The starting design was a 72-residue minibinder aimed at an Arm DNA-binding domain-containing protein from Tenacibaculum aiptasiae. It lay with its first and third helices against a long helix of the target, and its third helix also reached the neighbouring strands. Every structure and outcome described here was computed, and nothing about binding was measured.

Target sequence: MSMKLSVLFICNRSKINKKGFCPMKCRITYNKKRREFTTGVFINPNHWGSKKQMLLKKVENSKIVNSKLSLTIQLIVKAIYLLRELINDQKNS

Starting sequence: QSEDMDKLLEKGENMLEKNKDKIKKDPKAAEALAGDDDDDDDDDDDDDEELRLLFAMIIYAAKNFLNLIMNQ

Modelled complex:
């Protein structure tokens, strides 16, 4: 089975609030299924590098935010591995 | 700092382990934990309940982790 995982953080410029920040969503694509959820993170979209999936280094606190996003991806990956085994056990037994 | 990030990741992993045990006992509880305002709009063309549980748990873990690391 193809187990392709993709995690993408999305900054929707059309939803910018009056302070210039937009809510960030996280899109998880796995096994031909896709779900999005609101991360609760608000960023200035002009500071977001969508190709690199990180805030520009010149941005204040970018290192902290980028690290937190990276940790979130690591957790999602770990969750997939752990939960695949759990779900497999329920089905296969 | 890097030590702080390691501690945050460890907390997230502990959350996963606790929820793993709950889901093993009651798979429907996983969907409730996701607190979901929206499940798949697609008519489950896979028909795979396991994929729905997987997504619910991943989203739950990611949401709780983000809440944890943003609030400290």
């Amino acid at each position: 089975m193809s187990m392709k995982l993709s995690v993408l953080f999305i900054c929707n410029r059309s939803k910018i609030n009056k302070k210039g920040f937009c809510p960030m969503k996280c899109r998880i694509t796995y096994n031909k299924k896709r779900r999005e959820f609101t991360t609760g993170v608000f960023i200035n979209p002009n500071h977001w590098g969508s190709k690199k999936q990180m805030l520009l280094k010149k941005v204040e606190n970018s290192k902290i935010v980028n690290s937190k996003l990276s940790l979130t991806i690591q957790l999602i990956v770990k969750a997939i591995y752990l939960l695949r085994e759990l779900i497999n056990d329920q089905k296969n037994s | 700092q890097s030590e702080d990030m390691d501690k945050l990741l460890e907390k997230g992993e502990n959350m996963l382990e606790k929820n793993k045990d709950k889901i093993k006992k009651d798979p429907k509880a996983a969907e409730a934990l996701a607190g979901d305002d929206d499940d798949d709009d697609d008519d489950d063309d896979d028909d795979d309940e396991e994929l729905r549980l997987l997504f619910a748990m991943i989203i739950y873990a990611a949401k709780n982790f983000l809440n944890l690391i943003m609030n400290q």

On the binder's first helix, Met5, Leu9 and Leu16 followed the target helix from Ser67 to Ala79, and Glu13 formed a salt bridge with the target's Lys78. On the third helix, Leu54, Ile58, Phe65 and Leu66 covered more of that largely hydrophobic surface, while Leu51, Phe55 and Ile59 faced the strand region around the target's Tyr30, Arg35 and Phe37. Each step mutated the best design so far, called the baseline, and was compared with it.

The first step, p.Asp42Asn + p.Leu51Val, left computed binding about the same. The binder's Asp42, in an acidic loop, had only grazed the target's Lys33, and asparagine found no lasting partner. Leu51 had rested against the target's Tyr30, Asn31 and Lys33, whereas the shorter valine reached only Lys33. The lost contacts seemed to matter little, and the baseline was unchanged.

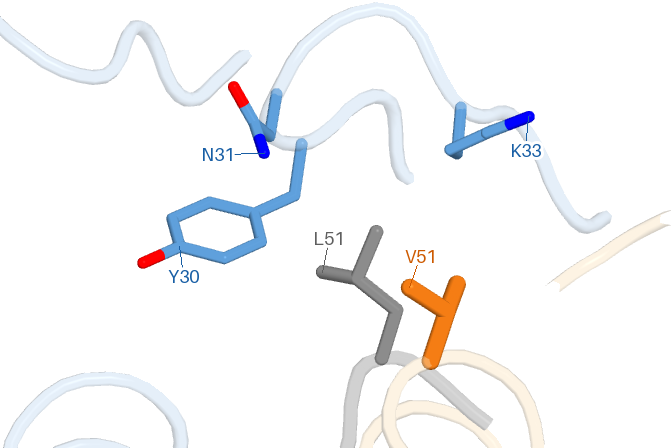
The binder's p.Leu51Val beside Tyr30, Asn31 and Lys33, with the old side chain in gray, the new one in orange and the target's residues in blue. Throughout, dashed lines are the polar contacts of just the one model drawn; the discussion ignores those that don't recur across predictions.

With p.Leu54Met, computed binding held level. Leucine at this third-helix position touched the target's Tyr30, Leu83 and Ile87, and methionine kept those neighbours while adding Arg84. Either flexible or branched hydrophobic bulk appeared to suit the spot, and the mutation was not carried forward.

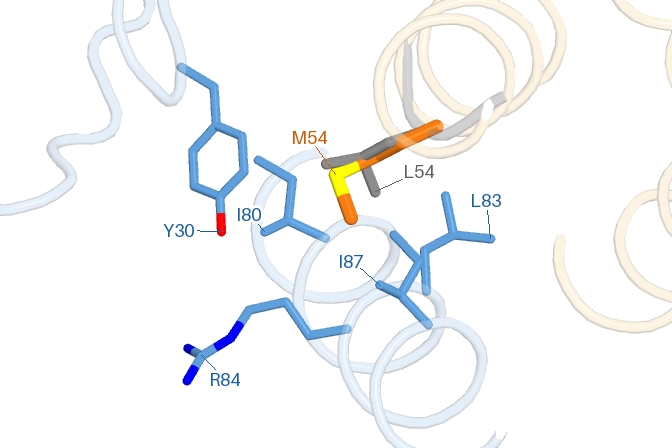
Close-up of p.Leu54Met with the target's Tyr30, Leu83, Arg84 and Ile87.

Next came p.Glu13Met, which made no real difference to computed binding. The binder gave up its salt bridge to the target's Lys78, but methionine lay against Leu75, Lys78 and Leu82, and the binder's Leu16 picked up the target's Leu83. Nonpolar contact may have made up for the missing charge pair. Glu13 stayed.

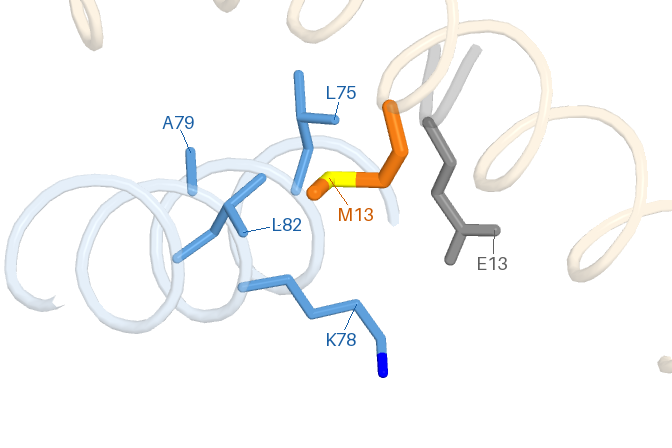
The mutation p.Glu13Met near the target's Leu75, Lys78 and Leu82.

The pair p.Glu17Leu + p.Phe55Gly sent computed binding down. The binder's Glu17 had merely brushed the target's Leu82, but Phe55 had been nestled among Ile28, Tyr30, Lys33 and Arg35 on the strands. The mutant could not be placed reliably on the target and was dropped. Glycine removes the whole ring and tends to destabilize helices, making it the likelier cause, although this step did not separate the two mutations.

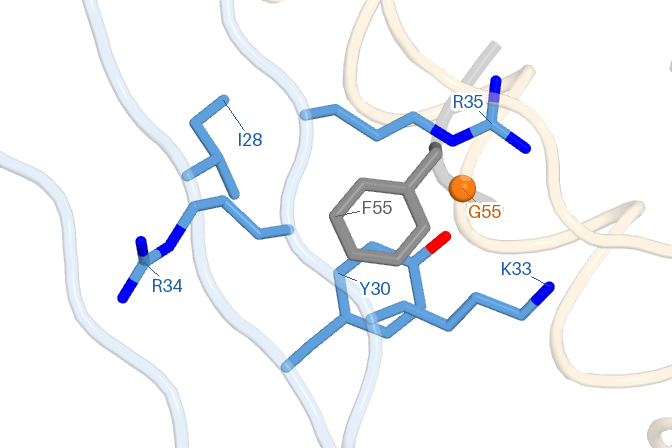
Close-up of p.Phe55Gly with the target's Ile28, Tyr30, Lys33 and Arg35.

Computed binding was essentially unmoved by p.Asp40Glu + p.Ile59Met. The binder's loop residue Asp40 had been in marginal contact with the target's Arg34 and Arg35, and glutamate settled against nothing. Methionine at 59 met the target's Arg35 and Phe37 just as isoleucine had, while the binder's Leu54 exchanged the target's Ile87 for Ile80. Both mutations preserved the chemistry of their positions, and neither was kept.

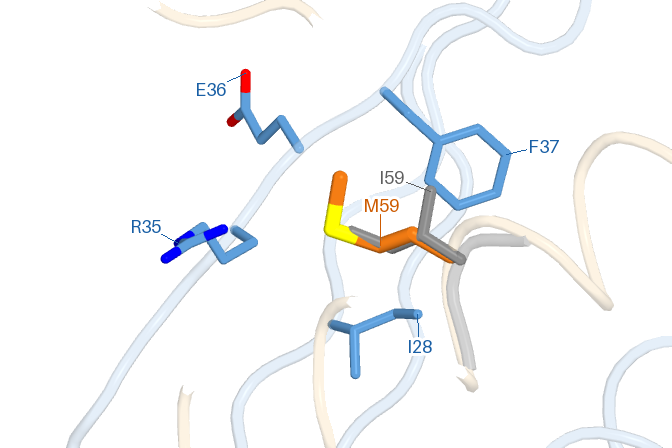
The mutation p.Ile59Met next to the target's Arg35 and Phe37.

On its own, p.Phe55Asn drove computed binding sharply down. No trustworthy binding arrangement emerged, so there were no new contacts to inspect. The binder's phenylalanine had offered a broad nonpolar face to the target's Ile28 and Tyr30 and to the long side chains of Lys33 and Arg35. A small polar amide probably cannot fill that space. This single mutation marked Phe55 as an anchor, and the baseline retained it.

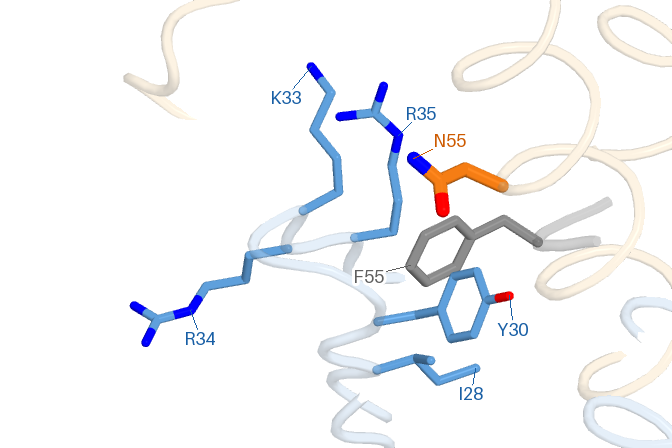
Close-up of p.Phe55Asn among the target's Ile28, Tyr30, Lys33 and Arg35.

The step p.Phe65Tyr brought computed binding up. Tyrosine, near the end of the binder's third helix, had the same target neighbours as phenylalanine: Leu71, Thr72 and Leu75. The binder as a whole shifted, however. Its Met5 gained the target's Gln74 and Leu75, its Asp6 replaced Glu13 as the salt-bridge partner of Lys78, and its Leu16 left Ala79. The added hydroxyl may have favored this different seating while the ring preserved the packing, though the contacts showed no specific role for it. This design became the baseline.

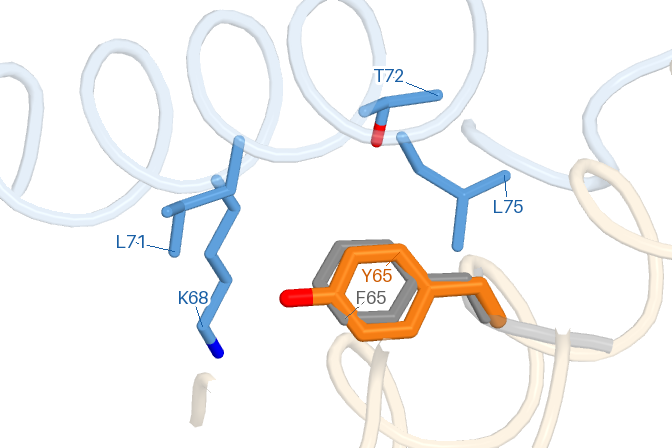
The mutation p.Phe65Tyr against the target's Leu71, Thr72 and Leu75.

Computed binding went up with p.Leu9Arg + p.Asp47Ile + p.Met57Leu. In the baseline, the binder's Leu9 had lain against the target's Leu75, Lys78, Ala79 and Leu82, whereas arginine met Leu71, which its long hydrocarbon stem could suit. In the loop, Asp47 had formed salt bridges with the target's Lys33 and Arg35, and isoleucine simply leaned on Lys33. Met57 had touched the target's Ala79, while leucine skimmed Leu83 and Ile87.

The binder also moved again. Its Met5 returned to the target's Ser67, Leu8 met Leu71, and Glu13 took Lys78 back from Asp6. The gain may have come from that overall fit, and no one mutation could be credited. All three entered the baseline.

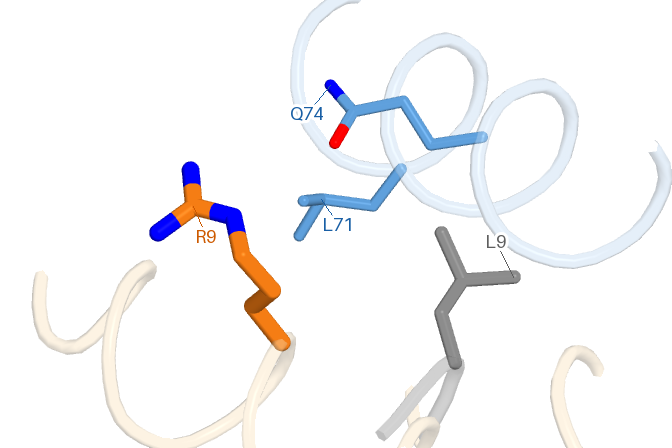
Close-up of p.Leu9Arg with the target's Leu71 and Gln74, the old binder laid onto the new pose.

After p.Glu3Lys + p.Arg9Leu + p.Leu57Met, computed binding went down. The binder's position 3 stayed clear of the target with either charge, leucine at 9 touched the target's Leu71 as arginine had, and methionine at 57 only grazed Leu83. The binder's Met15 also lost the target's Leu75. These small differences did not explain the drop well. Undoing two of the previous mutations might have been responsible, but so might the charge reversal, and the set was discarded.

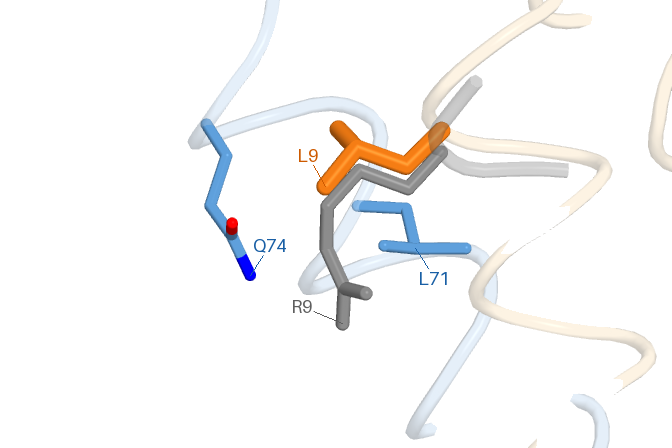
The mutation p.Arg9Leu beside the target's Leu71 and Gln74.

The single mutation p.Ile58Ala lowered computed binding. In the middle of the binder's third helix, isoleucine had covered the target's Ile76, Ala79 and Ile80, but alanine reached only Ile80. Elsewhere the binder's Met5 lost the target's Leu71, and Asp42 gained a salt bridge to Arg35. The smaller side chain probably left a hydrophobic patch underfilled, which the new charge pair did not offset. Ile58 remained.

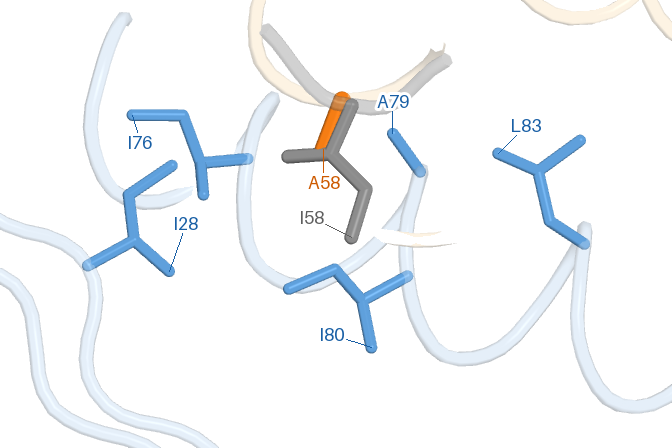
Close-up of p.Ile58Ala with the target's Ile76, Ala79 and Ile80.

With p.Ser2Met + p.Pro27Gln + p.Phe55Glu, computed binding fell steeply. The binder's Ser2 had had no regular partner, and Pro27, in the second helix, had touched the target's Gln90. The mutant's position on the target was too uncertain to read. Glutamate at 55 might look like a match for the target's Lys33 and Arg35, but it also puts a charge beside Ile28 and Tyr30. The result agreed with a need for nonpolar bulk there, though the other mutations may have contributed. None was retained.

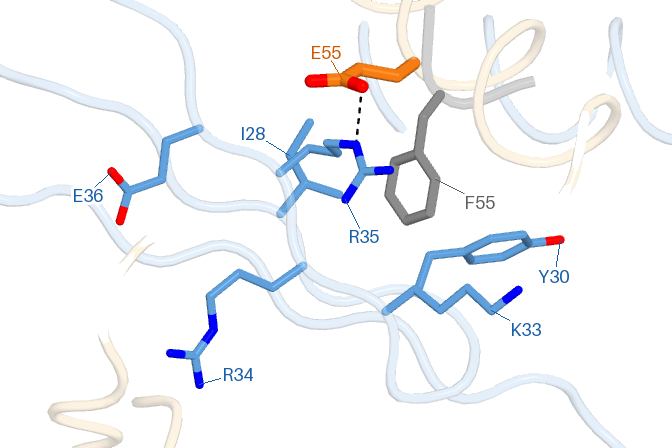
The mutation p.Phe55Glu among the target's Ile28, Tyr30, Lys33 and Arg35.

The combination p.Leu8Met + p.Leu16Met + p.Pro27Ala took computed binding a long way down. The binder's Leu8 had rested on the target's Lys68 and Leu71, Leu16 on Leu75, Lys78 and Ala79, and Pro27 on Gln90. No dependable complex was predicted afterwards. The branched leucines may have fitted better than flexible methionines, or the proline may have helped shape the binder. Pro27 had also been replaced in the preceding step, but never alone, so the cause stayed open and the baseline stood.

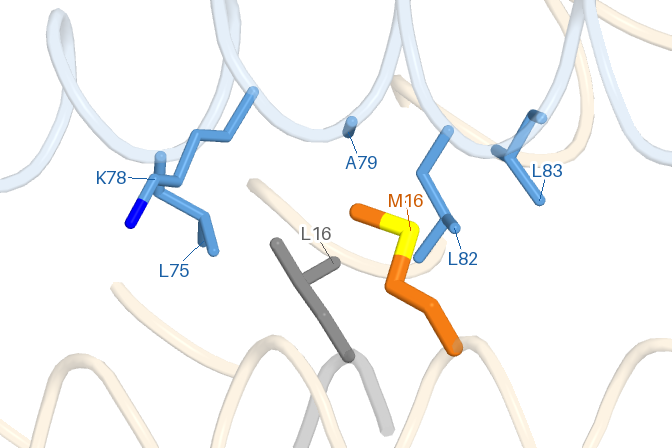
Close-up of p.Leu16Met with the target's Leu75, Lys78 and Ala79.

A large fall in computed binding followed p.Ile47Asp + p.Tyr65Phe, which restored two starting residues. The binder's Ile47 had touched the target's Lys33, but aspartate held no contact and did not recover its former salt bridges. Phenylalanine at 65 kept the target's Leu71, Thr72 and Leu75, while the binder's Met15 lost Leu75 and its Ile58 lost Ala79. The direction matched the earlier advantage of tyrosine, but these contacts explained little of the size, and the loss could not be divided between the mutations. Ile47 and Tyr65 stayed.

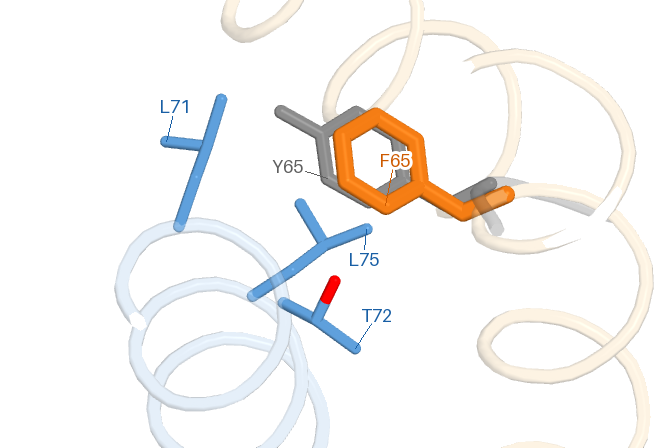
The mutation p.Tyr65Phe against the target's Leu71, Thr72 and Leu75.

Made on this newer baseline, p.Glu13Met left computed binding roughly where it was. Methionine lay along the target's Lys78 in place of the salt bridge, and the binder's Met15 lost the target's Leu75. The charge pair had now appeared replaceable in two backgrounds, but replacing it brought no benefit, so Glu13 was kept.

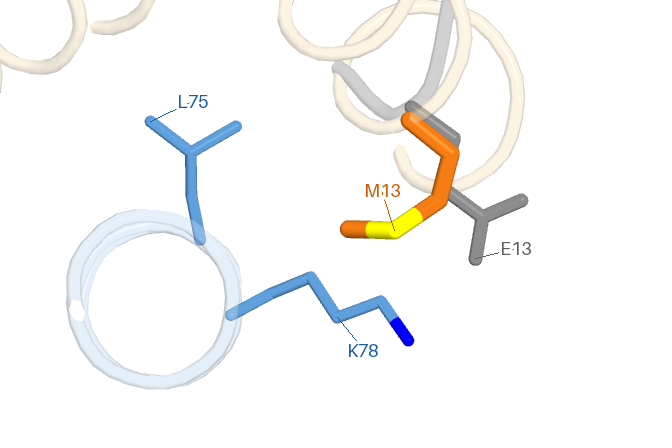
Close-up of p.Glu13Met with the target's Leu75 and Lys78.

Computed binding dropped heavily with p.Leu53Phe + p.Tyr65Asn. The binder's Leu53 had contacted the target's Ile87, and Tyr65 had spanned Leu71, Thr72 and Leu75. The mutant had no credible docked position and was set aside. Asparagine is polar like the tyrosine hydroxyl but lacks the ring, so it probably left the target's leucines poorly covered. Crowding by the larger residue at 53 was also possible.

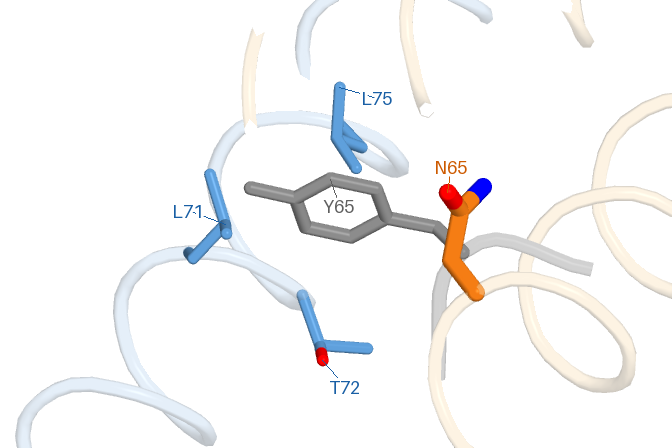
The mutation p.Tyr65Asn beside the target's Leu71, Thr72 and Leu75.

The step p.Lys20Met + p.Leu54Met raised computed binding. On the binder's first helix, Lys20 had made only glancing contact with the target's Leu86, whereas methionine settled against Leu82 and Leu83. Leu54 had touched the target's Tyr30, Leu83, Arg84 and Ile87, and methionine kept just Leu83 and Ile87. The binder's Ile58 also exchanged the target's Ala79 for Leu83. Replacing a charge with a hydrophobic chain beside these leucines was a plausible source of the gain, especially as p.Leu54Met alone had been neutral. That result came from a different baseline, however, and Met20 was never tried alone. Both mutations were carried forward.

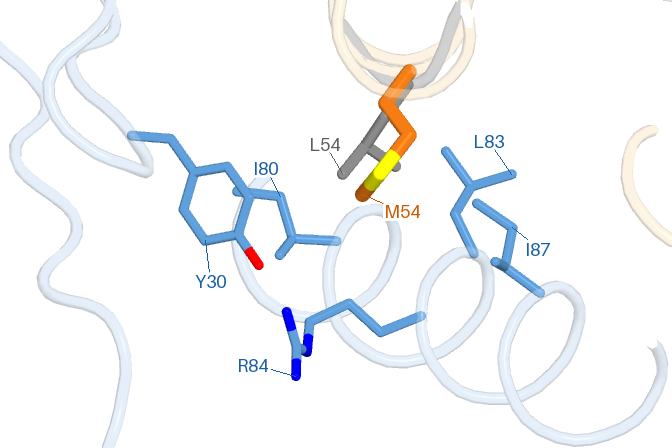
Close-up of p.Leu54Met with the target's Tyr30, Leu83, Arg84 and Ile87.

That design was the best of the run. It carried p.Leu9Arg + p.Lys20Met + p.Asp47Ile + p.Leu54Met + p.Met57Leu + p.Phe65Tyr, its interface was predicted with confidence, and its computed binding was far above that of the start.

Final sequence: QSEDMDKLREKGENMLEKNMDKIKKDPKAAEALAGDDDDDDDDDDDIDEELRLMFALIIYAAKNYLNLIMNQ

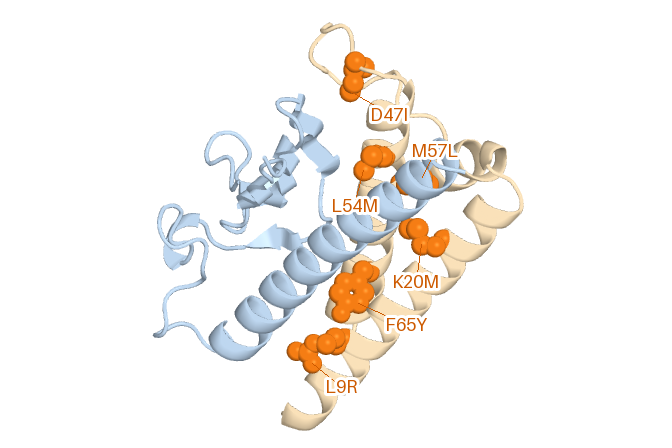
The whole final complex, with the target in pale blue, the binder in pale orange and the side chains that differ from the start as orange spheres.

For this target, the predictions favored a binder that covered the hydrophobic face of the long helix, from Leu71 to Ile87, while gripping the adjacent strands. The clearest preferences came from single mutations in the binder: phenylalanine at 55 against the target's Ile28, Tyr30, Lys33 and Arg35, a substantial hydrophobic side chain at 58 over Ile76 and Ile80, and tyrosine at 65 across Leu71, Thr72 and Leu75. The binder's Arg9, Ile47 and Leu57 were favored as a group, and Met20 and Met54 as a pair flanking the target's Leu83.

There was more freedom at binder positions 13, 51 and 59, where the substitutions tried changed computed binding little, and salt bridges were a poor guide to improvement. The predictions argued against small or polar replacements for Phe55 and against trimming Ile58 to alanine. With less certainty, because the mutations came in groups, they also argued against removing the ring at 65 or changing Leu8, Leu16 and Pro27 together.